# Side-chain changes in a nanobody against an N-acetyltransferase domain-containing protein

The site on this gammaproteobacterial N-acetyltransferase domain-containing protein posed a problem of mixed chemistry. Hydrophobic side chains on its strands lay beside loops rich in amides and exposed backbone. A binder had to cover the former while replacing any hydrogen bonds to water that it took from the latter.

Target sequence: MKAIDLPDGLGLRMETASDRPFISSLFHQVRSHFYLAEQESDYIHQVIDHQLELQTQGYGNQAPNAVSMIILKTGTPIGRIVLDFGNNIAHLLDIALIQEVRNKGYGTSVIQAIQHVAQKQMLPVGLSVEHQNPTAKSLYQTLGFRPVERTATHDFMMWYPIPC

Starting nanobody: EVQLVESGGGLVQAGESLRLSCAASGSISRFLLAGWYRQPPGKQREGVAAILRGDIIIYAESVKGRFAISKANAKNTVYLQMNSLRPEDTAVYYCKVGDDYPGYWGQGTQVTVSS

Predicted starting complex, target first:
Amino acid sequence: MKAIDLPDGLGLRMETASDRPFISSLFHQVRSHFYLAEQESDYIHQVIDHQLELQTQGYGNQAPNAVSMIILKTGTPIGRIVLDFGNNIAHLLDIALIQEVRNKGYGTSVIQAIQHVAQKQMLPVGLSVEHQNPTAKSLYQTLGFRPVERTATHDFMMWYPIPC
Amino acid sequence: EVQLVESGGGLVQAGESLRLSCAASGSISRFLLAGWYRQPPGKQREGVAAILRGDIIIYAESVKGRFAISKANAKNTVYLQMNSLRPEDTAVYYCKVGDDYPGYWGQGTQVTVSS
Repeated sequence: MKAIDLPDGLGLRMETASDRPFISSLFHQVRSHFYLAEQESDYIHQVIDHQLELQTQGYGNQAPNAVSMIILKTGTPIGRIVLDFGNNIAHLLDIALIQEVRNKGYGTSVIQAIQHVAQKQMLPVGLSVEHQNPTAKSLYQTLGFRPVERTATHDFMMWYPIPC
Repeated sequence: EVQLVESGGGLVQAGESLRLSCAASGSISRFLLAGWYRQPPGKQREGVAAILRGDIIIYAESVKGRFAISKANAKNTVYLQMNSLRPEDTAVYYCKVGDDYPGYWGQGTQVTVSS
């Protein structure tokens, strides 16, 4: 049994209770566009905090085997990933990086490490991407994910391991 | 349906070791998730260690190098070896396992580490 290998000082560890302030800050950074709405800042904060709580609770009901992990760069938290390694599919339920480290290939490296582990087990990888996030969709397509289902708000994309 | 029984908890002094066991009462040919979680007094439950897809191990930072998760498939049992225990490791420890569908939780075993 092995840890997930990551390059360039990247690492993964289980999320713990002490990570909550970091995760809250990360959630707000990812949702910074909510503050463009004509609403009070305190209300927007409450909406975002509620979404984090629902996400945390929802994995327990909808993906009961999901594990939340902190993405590290040289021991410093830079992001979060939520994975569900199922029998027939590895589901990448969420991935986010702090703004300061985006566009440095770190997200790509983490996803490729997951694809490497999935390849060794002949396990497809699935994820959902919002229609309003074409940058992420383009990245996933470059990594070999292809859209397989479209909902009102998201595309569900799949990557398939290469038969050996 | 899987029922889990944790055992091996107790009262120990700082620096000592404990080994927790989690026996599944049903037949599971394979664990998709086998993990240990803990709830310290007055705090929320948190992850300690997990085996994903029977192969991939991940730990909380505070337990790396001190704790080791393992499993015995023939016995449907998951273990947590806890070395160099500290008072902050005091918690109720819960086993969680999952097969094709839902995760199952044990009832918990108390670990108390005195200084």

All structures and binding outcomes here were predictions, with no measurements behind them. Residues were numbered sequentially along each chain, not by an antibody scheme. Each mutant was made from, and compared with, the best design so far, called the template.

## Leu52Phe + Gly54Asn

In the binder's CDR2, Leu52 rested on the target's Val67 and Phe85, while Gly54 grazed its Met1. The mutant scored far below the template and could not be placed reliably. A rigid ring may have crowded the hydrophobic patch, or the loop may have needed glycine's flexibility.

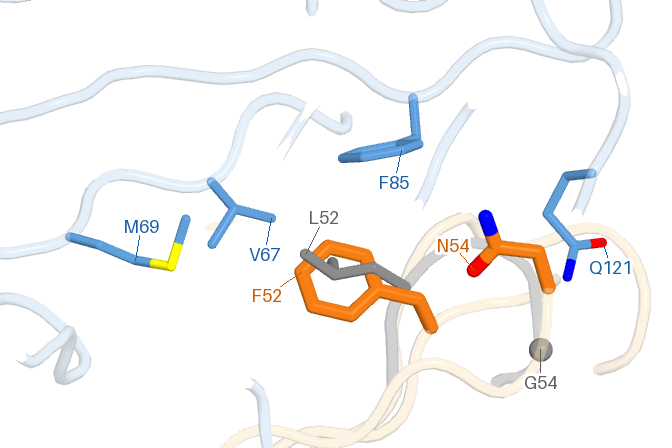
Leu52Phe + Gly54Asn, with old side chains in gray, new ones in orange and the target's Val67, Met69, Phe85 and Gln121 in blue. Here and below, any dashes link polar atoms that lie close in one sampled model; some don't hold up in repeat predictions, and the text doesn't count them.

## Leu52Ala + Ile56Tyr

Here Leu52 was shortened, and a ring replaced Ile56, which lay against the target's Ile4, Phe85 and Val117. The result was a much poorer predicted binder with no dependable pose. A cavity at one position and excess bulk at the other were both plausible causes.

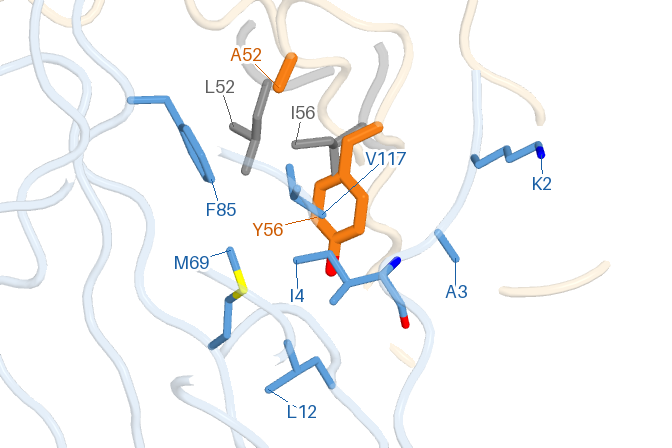
Leu52Ala + Ile56Tyr laid onto the template's pose, near the target's Ile4, Met69, Phe85 and Val117.

## Ile56Gln + Tyr59Trp

Ile56 became polar, and tryptophan replaced CDR2's Tyr59, whose backbone paired with that of the target's Met14. This mutant scored below the template. Gln56 kept the target's Ile4 and Val117 but lost Phe85; Trp59 kept the backbone bond and reached the target's Ala3. Weaker hydrophobic packing may have outweighed new bonds from the CDR2 backbone to the target's Gln121.

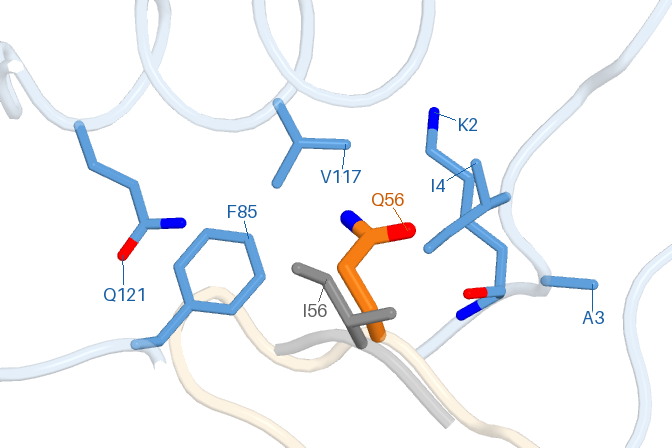
Ile56Gln among the target's Ile4, Phe85, Val117 and Gln121.

## Gly54Leu + Gly98Lys

Long side chains were added at Gly54, near the target's Met1, and at CDR3's Gly98, which brushed the target's Asn65. Predicted binding was far poorer, and the binder's position became uncertain. Either glycine might have occupied a spot too tight for its replacement.

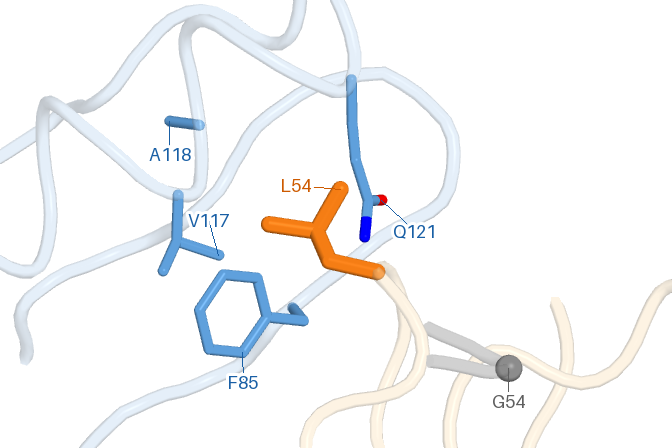
Gly54Leu laid onto the template's pose, beside the target's Phe85, Val117, Ala118 and Gln121.

## Leu32Lys + Ile57Asn

CDR1's Leu32 lay on the target's Gly86 and Asn87. CDR2's Ile57 covered the target's Met1 and paired backbones with its Lys2. With lysine and asparagine in their places, the mutant scored far below the template. No trustworthy complex emerged, so lost nonpolar packing was only a possible explanation.

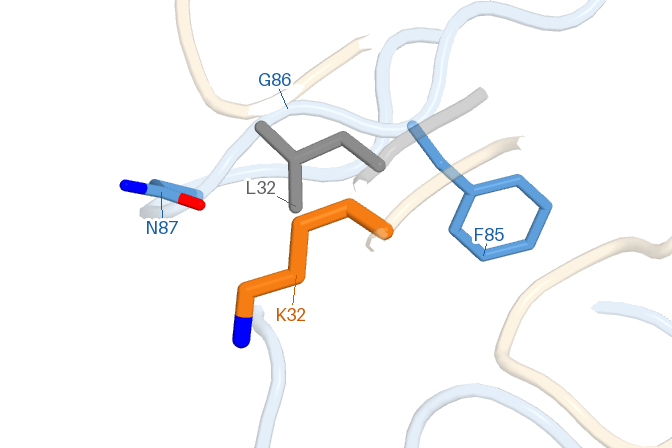
Leu32Lys beside the target's Phe85, Gly86 and Asn87.

## Asp99Thr + Tyr101Arg

In CDR3, Asp99 skimmed the target's Asn65, and Tyr101 its Pro64 and Asn65. Replacing both gave a better predicted binder, which became the template. The Thr99 backbone now hydrogen-bonded to Asn65, while Arg101 made little contact and the binder's Asp100 left the target's Asn87. The new bond or the loop's more positive charge may have helped, but neither change was tested alone.

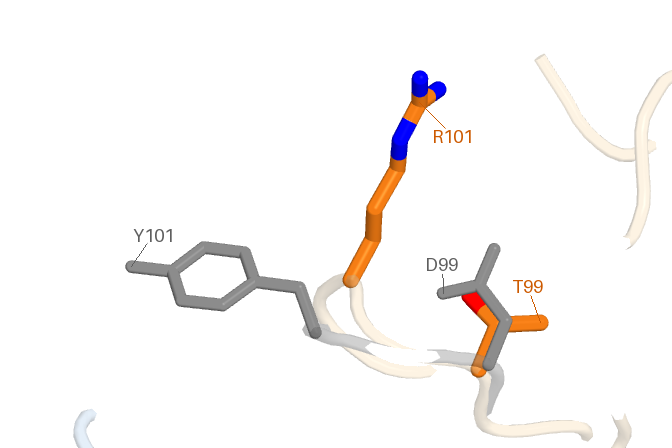
Asp99Thr + Tyr101Arg, with no target residue near enough to be drawn.

## Leu33Ser + Asp55Gly

CDR1's Leu33 leaned on the target's Asn65, and CDR2's Asp55 paired backbones with the target's Lys2. The mutant fell far below the template. Ser33 scarcely reached Asn65, Gly55 lost the backbone bond, and the binder's Ile51 and Arg53 lost contacts with the target's Met1 and Gln121, respectively. This pattern suggested a loosened CDR2.

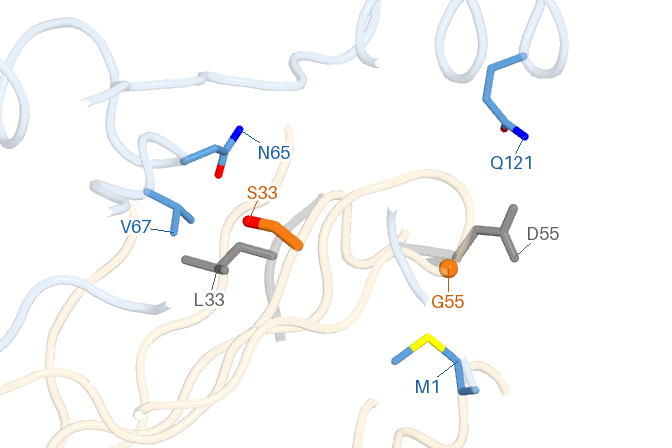
Leu33Ser + Asp55Gly with the target's Met1, Asn65, Val67 and Gln121.

## Ile56Asp + Lys96Phe

An acid replaced Ile56 on the hydrophobic patch, and a ring replaced CDR3's Lys96, which hydrogen-bonded to the backbone of the target's Pro64. This was a far poorer predicted binder, without a settled pose. Burying a carboxylate is costly and a phenyl ring cannot replace lysine's hydrogen bond, so either change could have been responsible.

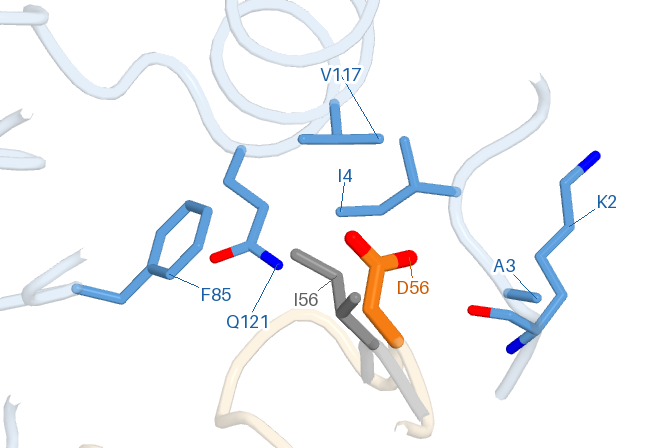
Ile56Asp laid onto the template's pose, among the target's Ile4, Phe85 and Val117.

## Gly98Ala + Pro102Asn

CDR3's Gly98 and Pro102 made only glancing contact with the target's Asn65 and Pro64, respectively. The mutant scored below the template. Yet Ala98 packed against both residues, Asn102 stayed peripheral, and framework Glu46 gained a bond to the backbone of the target's Ala17. The contacts did not explain the decline.

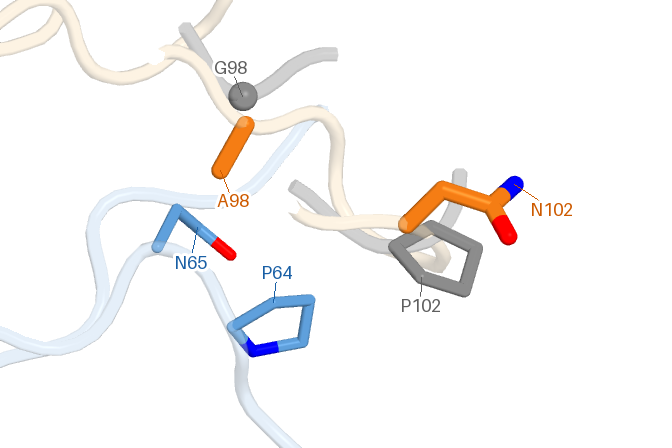
Gly98Ala + Pro102Asn beside the target's Pro64 and Asn65.

## Leu33Tyr + Arg101Asn

Both binder residues faced the target's Asn65, Leu33 closely and Arg101 marginally. Changing them produced a much poorer predicted binder whose placement was unresolved. Tyrosine may have fitted badly in leucine's space, though the loss of arginine could also have mattered.

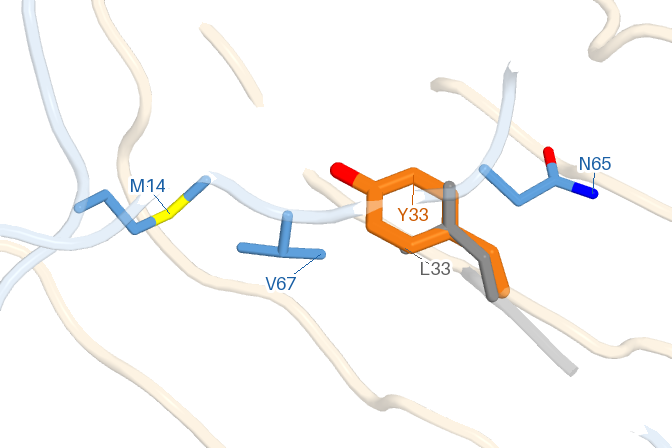
Leu33Tyr near the target's Met14, Asn65 and Val67.

## Leu32Asn + Gly103Ala

An amide replaced Leu32 against the target's Gly86 and Asn87, and a methyl group was added to CDR3's Gly103, at the fringe of the target's Pro64 and Asn65. The mutant scored above the template and replaced it. Asn32 lay against the target's Phe85 and Gly86 and hydrogen-bonded to Asn87, whose backbone also bonded to the binder's Asp100. Ala103 remained marginal. An amide plausibly suited this polar loop, although the credit could not be divided.

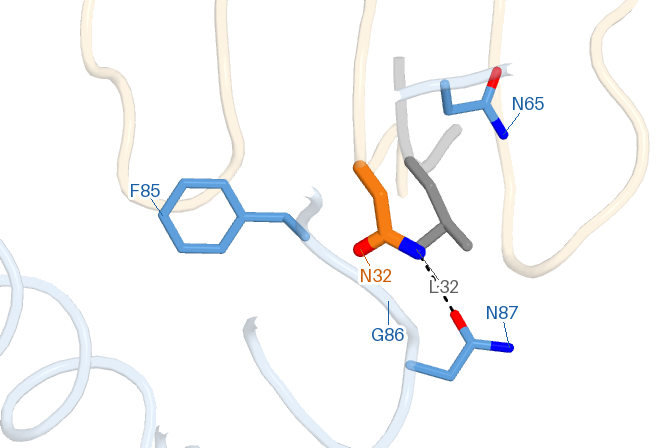
Leu32Asn with the target's Asn65, Phe85, Gly86 and Asn87.

## Gly98Phe

Gly98, in light contact with the target's Asn65, was now changed alone. The mutant scored far below the template and yielded no reliable complex. Together with the lysine and alanine mutants, this suggested that the position needed glycine's small size or backbone freedom.

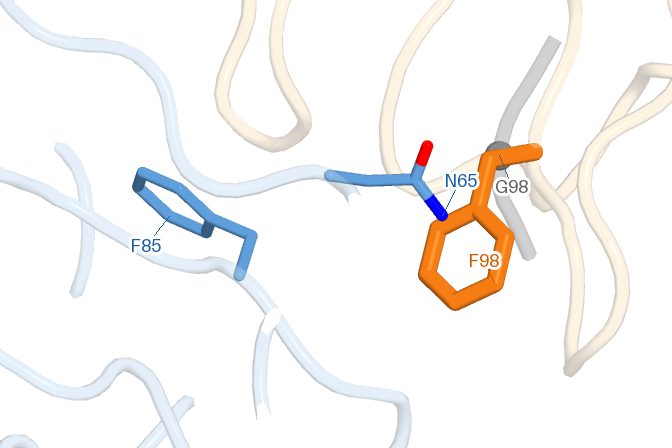
Gly98Phe near the target's Asn65 and Phe85.

## Tyr59Asn

Tyr59 held the target's Met14 through a bond between backbones. Asparagine there made a better predicted binder and was carried forward. That bond persisted, and the backbone of the binder's Arg53 gained one to the target's Gln121. The ring appeared dispensable, and its removal may have let CDR2 settle differently.

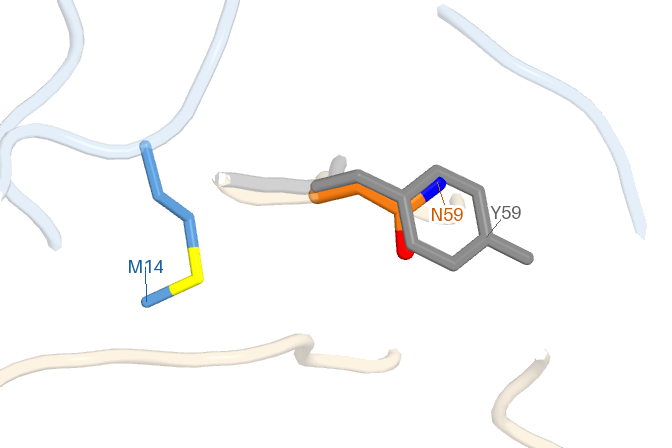
Tyr59Asn beside the target's Met14.

## Leu33Ala + Gly98Pro

Leu33 pressed on the target's Asn65, which Gly98 only just reached. With alanine and proline substituted, predicted binding was far poorer and no pose was secure. Trimming leucine probably removed packing, and proline may have distorted CDR3.

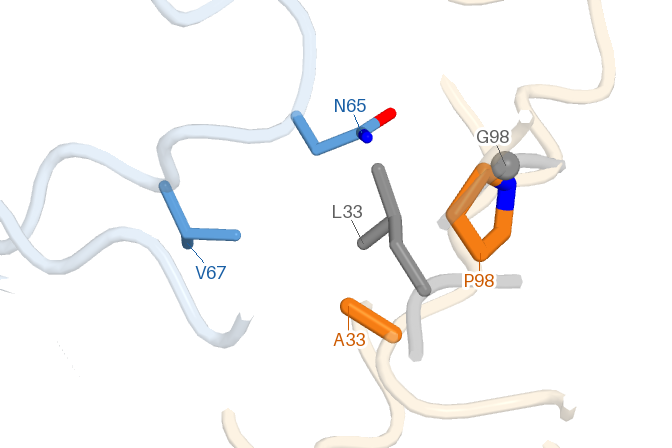
Leu33Ala + Gly98Pro near the target's Asn65 and Val67.

## Val97Gln

CDR3's Val97 had little contact with the target beyond a brush with its Asn65. The glutamine mutant scored below the template. Gln97 was equally remote, but despite gains elsewhere, the binder's Asn32, Glu46 and Arg53 lost hydrogen bonds to the target's Phe85, Ala17 and Gln121, respectively. The effect seemed indirect, perhaps a shift in how the binder sat.

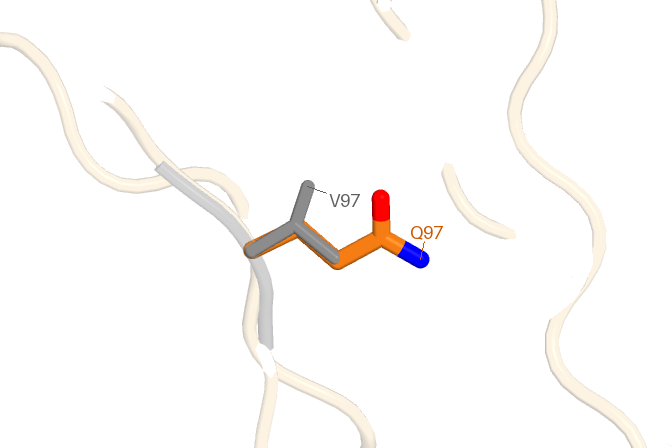
Val97Gln, with no target residue close enough to be shown.

## Ala103Leu

Ala103 sat at the edge of the target's Pro64 and Asn65. Enlarging it gave a far poorer predicted binder. Leu103 packed against Pro64, but the binder's Lys96 came away from Asn65, and Asn32 and Arg53 again lost bonds to the target's Phe85 and Gln121. The extra bulk probably bought local contact at the expense of the wider fit.

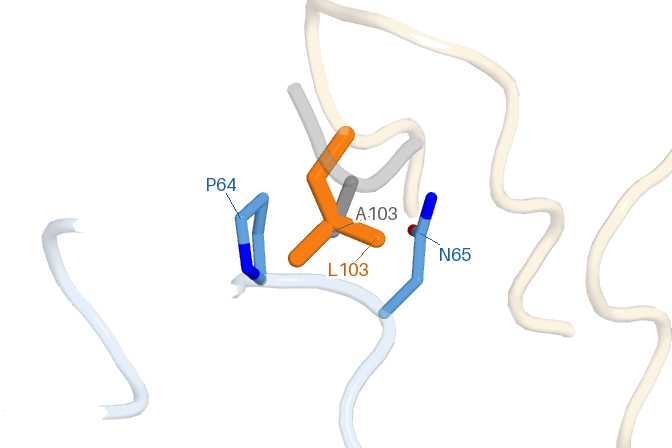
Ala103Leu beside the target's Pro64 and Asn65.

## Leu33Ile + Ala103Gly

Leu33, on the target's Asn65, became its β-branched isomer, and the peripheral Ala103 reverted to glycine. The mutant scored below the template. Ile33 additionally reached the target's Val67, and the backbones of binder residues 101 and 103 bonded to Asn65. However, the bonds lost with Val97Gln disappeared here too, which may have outweighed those gains.

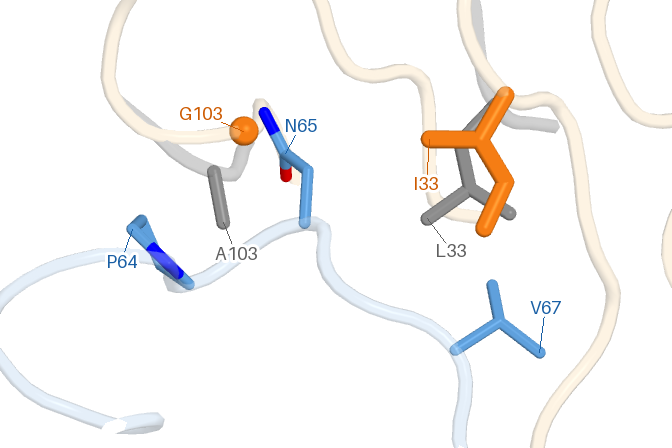
Leu33Ile + Ala103Gly with the target's Pro64, Asn65 and Val67.

## Ile51Thr + Arg53Val

In CDR2, Ile51 touched the target's Met1. Arg53 stretched across the target's Phe85, Gln121 and Leu123, hydrogen-bonding to its Gly86, Asn87 and Gln121. The mutant scored about level with the template, which was retained. Thr51 kept Met1, and Val53 kept packing against Phe85 and Gln121 without arginine's bonds. A new salt bridge from framework Glu61 to the target's Arg13 may have compensated.

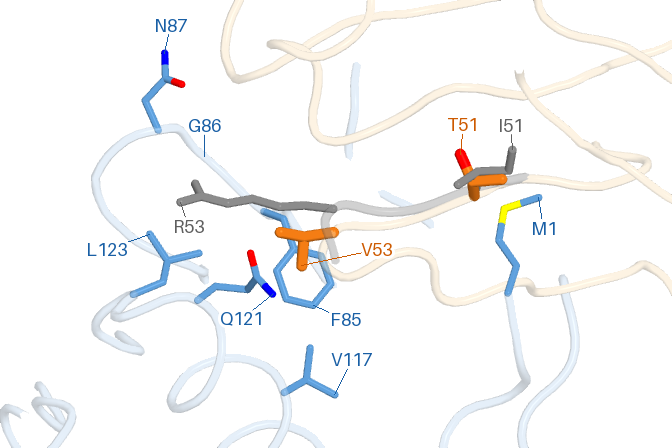
Ile51Thr + Arg53Val among the target's Met1, Phe85, Asn87, Gln121 and Leu123.

## The resulting design and the site's preferences

The best design carried Leu32Asn + Tyr59Asn + Asp99Thr + Tyr101Arg + Gly103Ala. It was a far better predicted binder than the starting nanobody, with a confidently modelled interface.

Final sequence: EVQLVESGGGLVQAGESLRLSCAASGSISRFNLAGWYRQPPGKQREGVAAILRGDIIINAESVKGRFAISKANAKNTVYLQMNSLRPEDTAVYYCKVGTDRPAYWGQGTQVTVSS

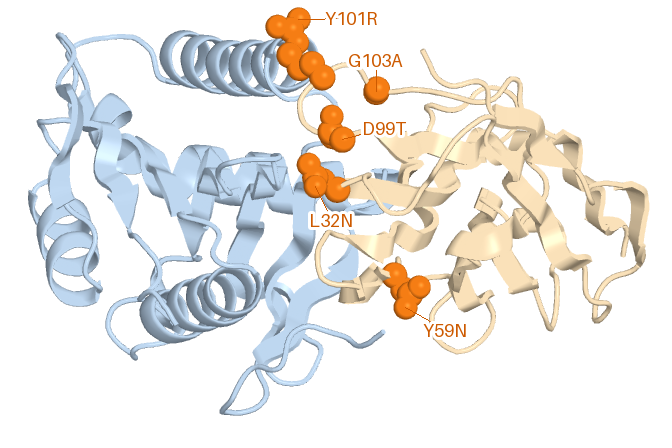
The whole final complex, with the target in pale blue, the binder in pale orange and the changed side chains as orange spheres.

The predictions favored an interface carried by CDR2. Aliphatic side chains covered the target's hydrophobic surface: binder Leu52 on Val67 and Phe85, binder Ile56 on Ile4 and Val117, and the unvaried binder Ile58 on Leu12, Met14 and Met69. Binder positions 55, 57 and 59 paired with the target's backbone, with asparagine preferred over tyrosine at 59. Arg53, though rich in contacts, was replaceable in the one pairing tried.

Around this core, the favored binder met the target's polar loops with an amide at 32, leucine at 33, lysine at 96, threonine at 99, arginine at 101 and alanine at 103, although most of that evidence came from paired changes. Single changes argued against bulk at 98 or 103 and glutamine at 97. Paired changes argued, less directly, against resizing Leu52, making Ile56 polar, or replacing Leu33 or Gly54. Added contact near the target's Pro64 and Asn65 was not favored when hydrogen bonds elsewhere were lost with it.